# Substitutions in a minibinder against a Cellulomonas bogoriensis sulfate transporter

A tryptophan on one of the target's helices was the landmark of this site, which also took in a neighboring methionine, several serines and a patch of leucines. The target was a sulfate transporter from Cellulomonas bogoriensis, possibly just one domain of it, and the binder was a helical miniprotein of 72 residues. All structures and binding effects here were computed, not measured.

Target sequence: MEEPGAVHLVLAGEIDLAVHDDLTSALEDAARSGRTVDVECSQVTFMDSSGLSALMWLSNVAAEPPVLRGAPQHLRDLLALTGSADAFTLP

Starting binder sequence: PRRNSRLYFERIKQMYQALKKIFLNLVEKGKIPEEAADELLEIFEEAEESDEYDEEALNYLYEEIDYYIRKR

The binder's first helix lay across the target's S53, M56 and W57 and reached L81 and T82, while its third helix met the target around S49. Each mutant carried one substitution and was compared with the parent sequence, meaning the best design up to that point.

## I22L

The I22L mutant was predicted to bind the target worse and was dropped. In the binder's first helix, I22 had rested against the target's L52, S53, M56 and T82. Leucine kept L52 and T82 but lost S53 and M56, although the binder's R11 picked up a contact with target W57. The two side chains are equal in size, so the position of the branch probably mattered.

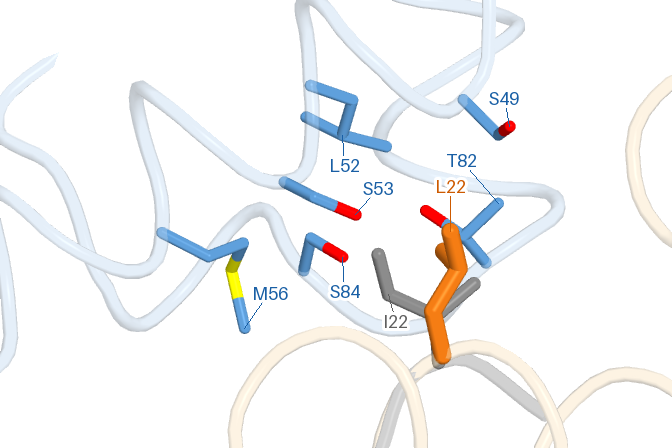
I22L near target L52, S53, M56 and T82, with the old side chain in gray, the new one in orange and target residues in blue. In every panel, a dashed line is a polar contact in that particular model; the description keeps to bonds found in a majority of the models.

## R3K

The predicted affinity of R3K came out about even with that of the parent sequence, which was retained. R3, in the binder's N-terminal loop, had only grazed the target's D21, T24 and S25. Lysine preserved the charge but made no lasting contact, so those glancing touches seemed to count for little.

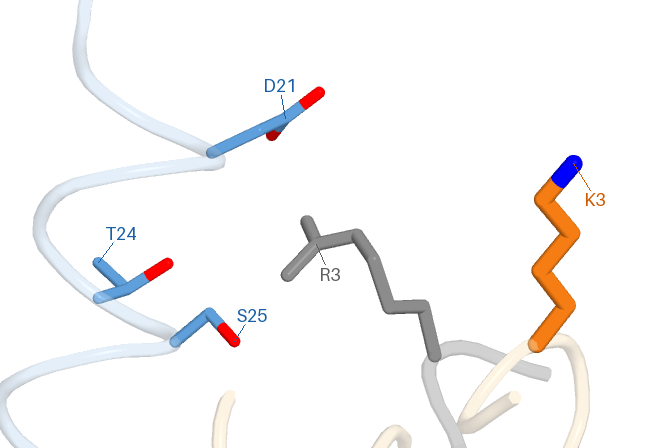
R3K beside target D21, T24 and S25.

## I65H

Carrying I65H, the binder was expected to attach less firmly, and the mutant was set aside. Isoleucine and histidine at this third-helix position both just brushed the target's S49, so the contacts did not explain the decline. A polar ring may have fitted less well between the binder's own helices.

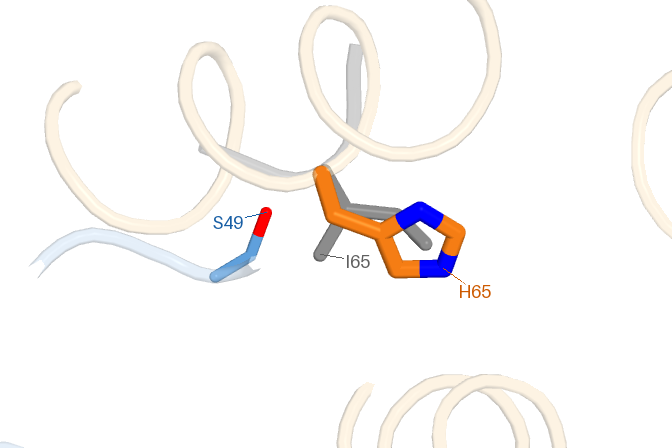
I65H beside target S49.

## L26K

According to the model, L26K likely weakened binding a great deal, and it was discarded. L26, late in the binder's first helix, had leaned on the target's L81 and T82. With lysine, the binder could not be placed reliably on the target. Bringing a charge into a largely nonpolar contact was a plausible cause.

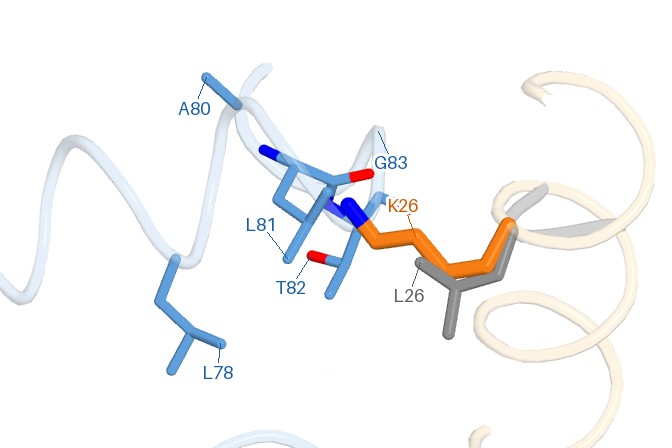
L26K near target L81 and T82, with the mutant laid onto the earlier design's pose.

## A18E

The A18E mutant was another drop, predicted to bind far worse. A18, midway along the binder's first helix, had sat against the target's M56, and glutamate left the model with no trustworthy arrangement of the complex. A carboxylate beside the target's M56 and W57 would probably have shed water without finding a compensating charge.

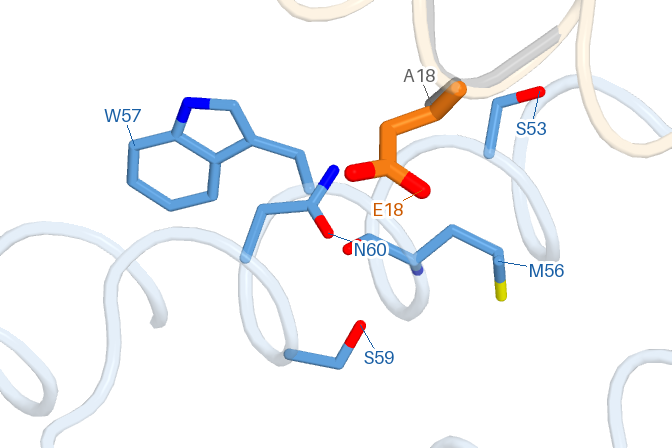
A18E near target S53, M56, W57 and N60, with the mutant laid onto the earlier design's pose.

## R72K

Set against the parent sequence, R72K came out roughly level in predicted affinity and was not adopted. Neither arginine nor lysine at the binder's C-terminus stayed in touch with the target. Exchanging one long, positive side chain for another apparently changed little.

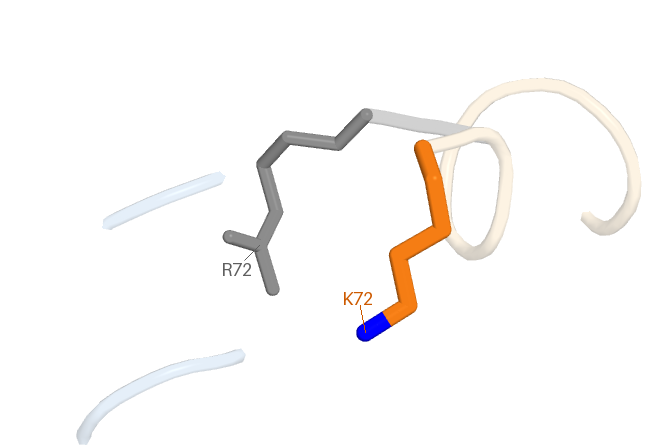
R72K, with the old binder laid onto the new pose and no target residue close enough to be drawn.

## A18M

With A18M, the binder was predicted to attach much more firmly, and this mutant became the parent sequence. Alanine had reached only the target's M56, whereas methionine spread across S53, M56, W57 and N60. The binder's R70 also gained a hydrogen bond to the backbone of target M47. A long, flexible, nonpolar side chain seemed to fill space that alanine had left open, without the charge that glutamate had brought.

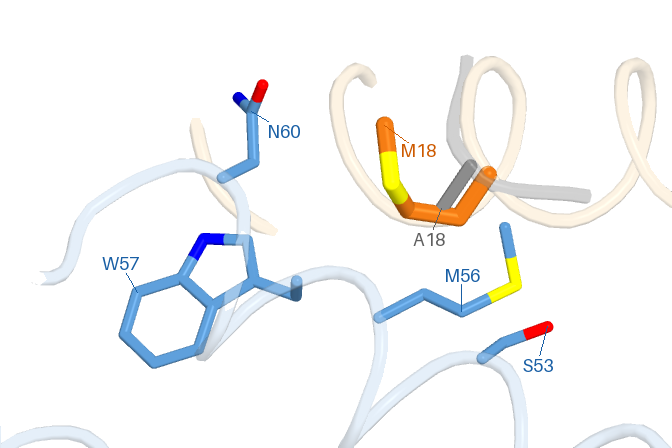
A18M among target S53, M56, W57 and N60.

## R72Q

The model indicated that R72Q likely enhanced binding, and it joined A18M in the parent sequence. Where the terminal arginine had found no stable partner, glutamine settled against the target's L81. The binder's K29 gained a hydrogen bond to the backbone of target A80, while its R70 let go of target F46 and M47. A neutral side chain with some reach may have lain against leucine more readily than arginine or lysine.

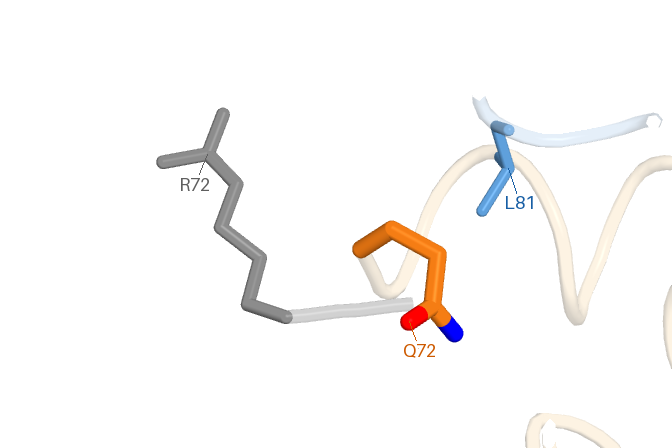
R72Q beside target L81, with the old binder laid onto the new pose.

## D66H

The D66H mutant, predicted to bind far worse, was rejected. D66, in the binder's third helix, had lain close to the like-charged target D48, but it had also formed hydrogen bonds with target S49, including its backbone. Histidine removed the charge repulsion, yet no dependable binding mode emerged. The hydrogen bonding of the compact carboxylate probably outweighed the cost of its acidic neighbor.

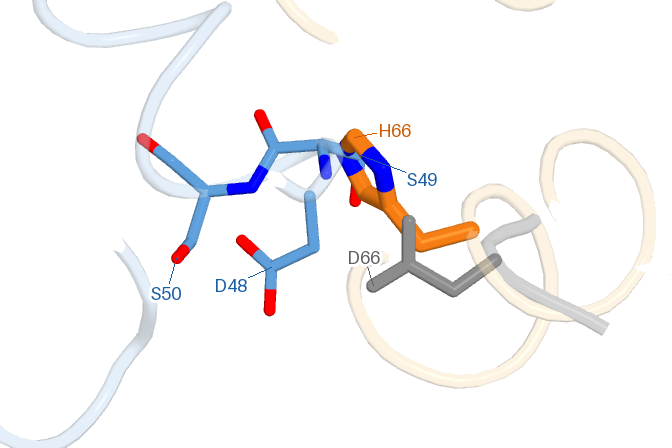
D66H near target D48, S49 and S50, with the mutant laid onto the earlier design's pose.

## Q72V

In computed affinity, Q72V fell behind the parent sequence, so glutamine stayed. Valine lost the C-terminal contact with the target's L81, and the hydrogen bond from binder K29 to target A80 went too. The binder's R70 returned to target F46. Valine was presumably too short to reach the leucine, however well their nonpolar character matched.

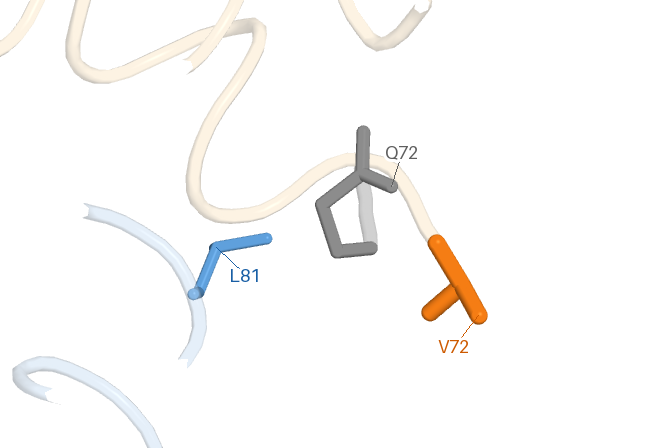
Q72V beside target L81.

## L7I

Carrying L7I, the binder was expected to hold on about as firmly as before, and leucine was kept. L7, early in the binder's first helix, made only a faint contact with the target's E28 in the parent sequence, and isoleucine made none that persisted. Branching seemed unimportant at this edge of the interface.

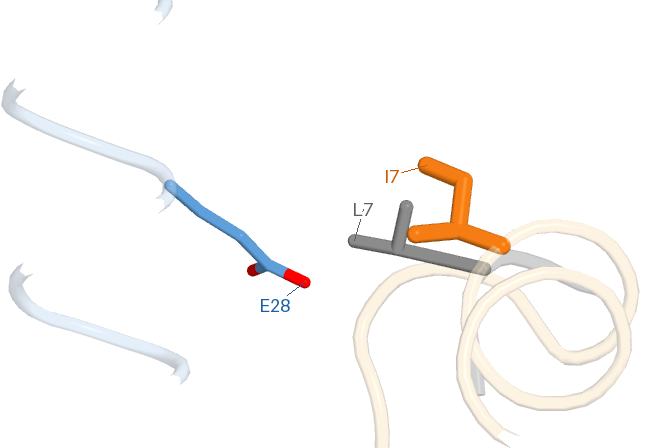
L7I beside target E28.

## M18N

By the model's account, M18N likely diminished binding sharply, and methionine remained. Asparagine still touched the target's S53 and M56 and formed hydrogen bonds to N60 and the S53 backbone, but it lost W57. Elsewhere, the binder's N25 lost its hydrogen bond to target T82, while its K29 gained one to the backbone of target L81. The new polar bonds apparently could not replace methionine's broad nonpolar cover, in keeping with the results for alanine and glutamate.

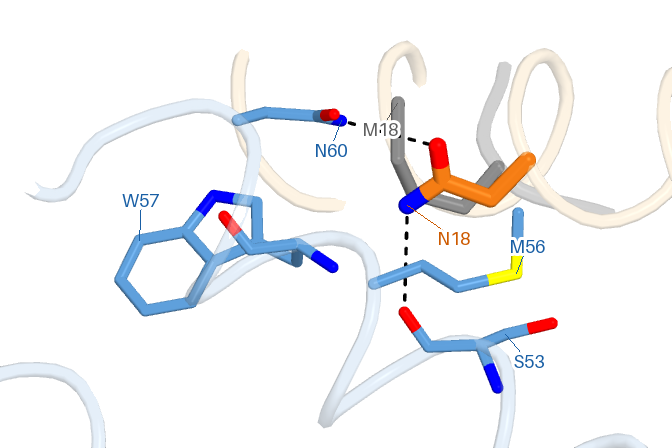
M18N among target S53, M56, W57 and N60.

## R11K

The R11K mutant brought no real predicted gain or loss and was not carried forward. In the binder's first helix, R11 had formed a hydrogen bond with the target's T24 and a salt bridge with E28. Lysine kept the bond to T24 and paired with target D21 instead. With an acid on either side of the threonine, either positive side chain could evidently find a partner.

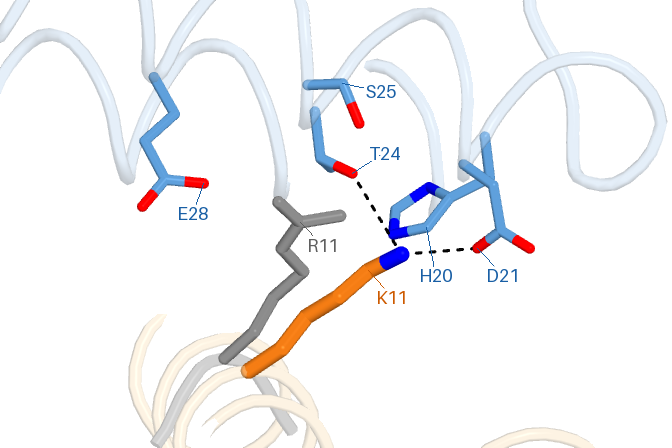
R11K near target D21, T24 and E28.

## M15T

The predicted affinity of M15T came out far behind that of the parent sequence, and the substitution was dropped. M15, in the binder's first helix, had nestled among the target's H20, S53, A54 and W57, whereas threonine only skimmed S53. New contacts elsewhere, including a hydrogen bond from binder Y62 to target S53, did not compensate. The short, polar side chain probably left a gap beside the tryptophan.

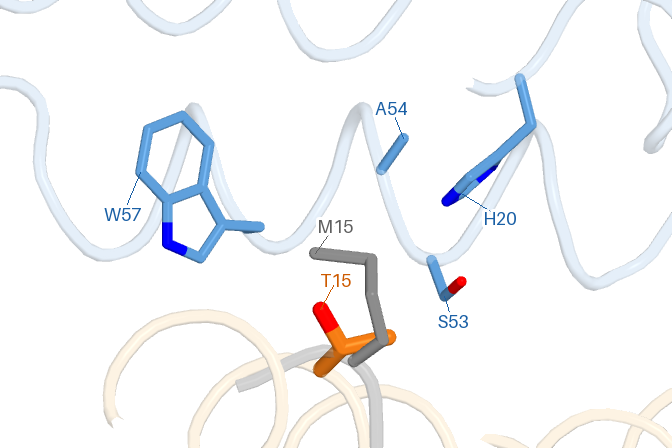
M15T among target H20, S53, A54 and W57.

## I22W

With I22W, the binder was predicted to attach much less firmly, so isoleucine stayed. In the parent sequence, I22 fitted against the target's L52, M56 and T82. With tryptophan, the model could not settle on a credible complex. The indole ring was probably too bulky, and together with I22L this suggested a space selective for both size and shape.

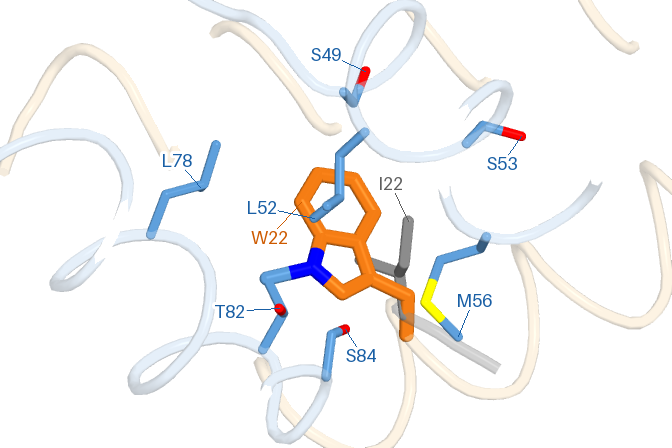
I22W among target L52, S53, M56 and T82.

## L19F

The calculations suggested that L19F greatly weakened binding, and it was not kept. L19, in the binder's first helix, had only light contact with the target's S49 and S53. Phenylalanine pressed against S49, but the binder shifted: its M15 lost target A54 and W57, and its M18 lost target N60. The larger ring may have acted as a wedge, gaining a local contact at the expense of both methionines.

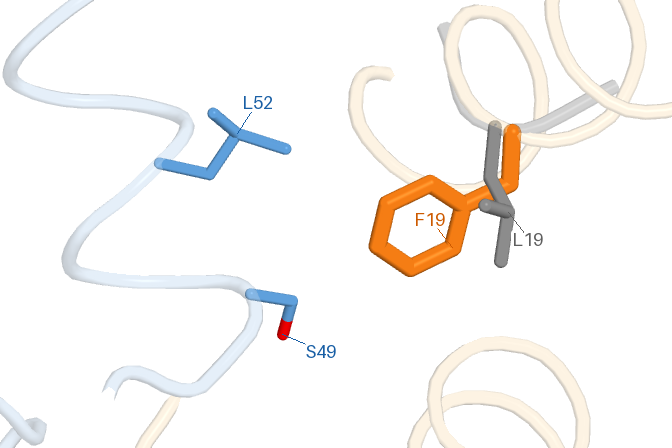
L19F near target S49 and L52, with the old binder laid onto the new pose.

## R3K with A18M and R72Q

The R3K mutant, now made in the updated parent sequence, again gave neither gain nor loss in predicted binding and was left out. Arginine had brushed the target's D21 and S25, and lysine held no regular contact. This part of the binder still appeared peripheral.

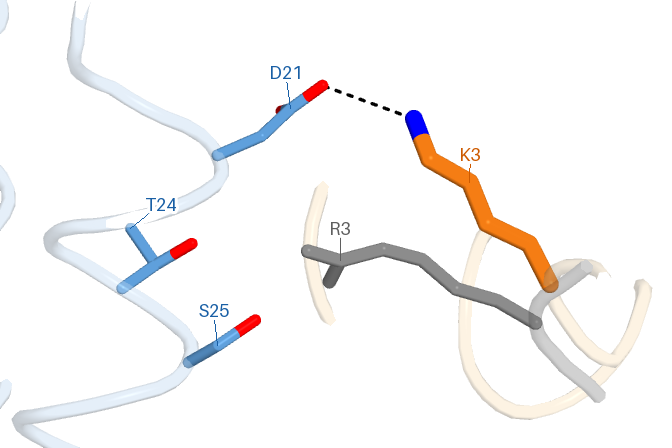
R3K beside target D21, T24 and S25.

## I69L

Against the parent sequence, I69L came out well behind in predicted affinity and was dropped. I69, in the binder's third helix, had rested on the target's L78 and L81. Leucine kept both and added target S49, but the hydrogen bond from binder K29 to the backbone of target A80 disappeared. Altered branching may have disturbed the fit around L81, though the contacts hardly accounted for so large a decline.

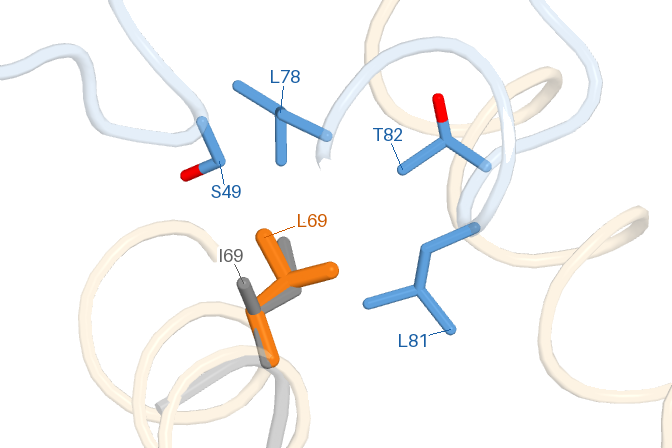
I69L near target S49, L78, L81 and T82.

## The final design

The best design carried A18M and R72Q. It was predicted to bind far better than the starting binder, and its interface was modelled with confidence.

Final binder sequence: PRRNSRLYFERIKQMYQMLKKIFLNLVEKGKIPEEAADELLEIFEEAEESDEYDEEALNYLYEEIDYYIRKQ

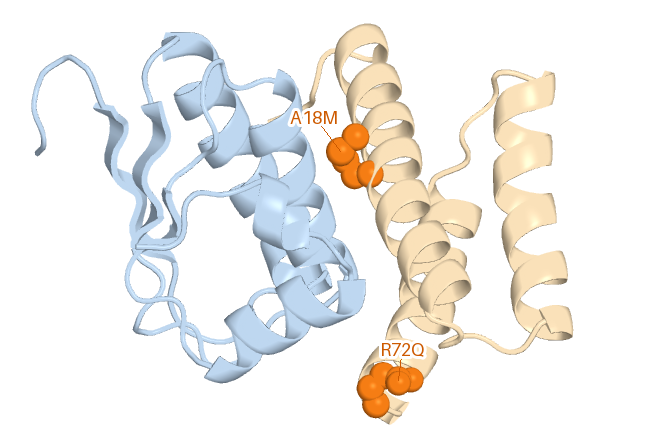
The whole final complex, with the target in pale blue, the binder in pale orange and the side chains that differ from the start as orange spheres.

## What the predictions favored

The predictions favored long, flexible, nonpolar side chains around the target's S53, M56 and W57, supplied by methionines at binder positions 15 and 18. Shorter or charged alternatives fared much worse, even when they added hydrogen bonds.

Along the target's L52, L78, L81 and T82, the preference was for closely fitted aliphatic residues: isoleucine at binder positions 22 and 69 and leucine at 26. Glutamine at 72 extended the contact with target L81 where arginine, lysine and valine did not. Among the polar contacts, the model preferred aspartate at binder position 66 for hydrogen bonding to target S49, and accepted arginine or lysine at 11 near the target's D21 and E28. Binder positions 3 and 7 tolerated the conservative swaps tried.

The changes to avoid, on these predictions, were charge at binder positions 18 and 26, aromatic bulk at 19 and 22, and histidine at 65 or 66. Even exchanging isoleucine for leucine was costly at 22 and 69, where side-chain shape appeared to matter along with hydrophobicity.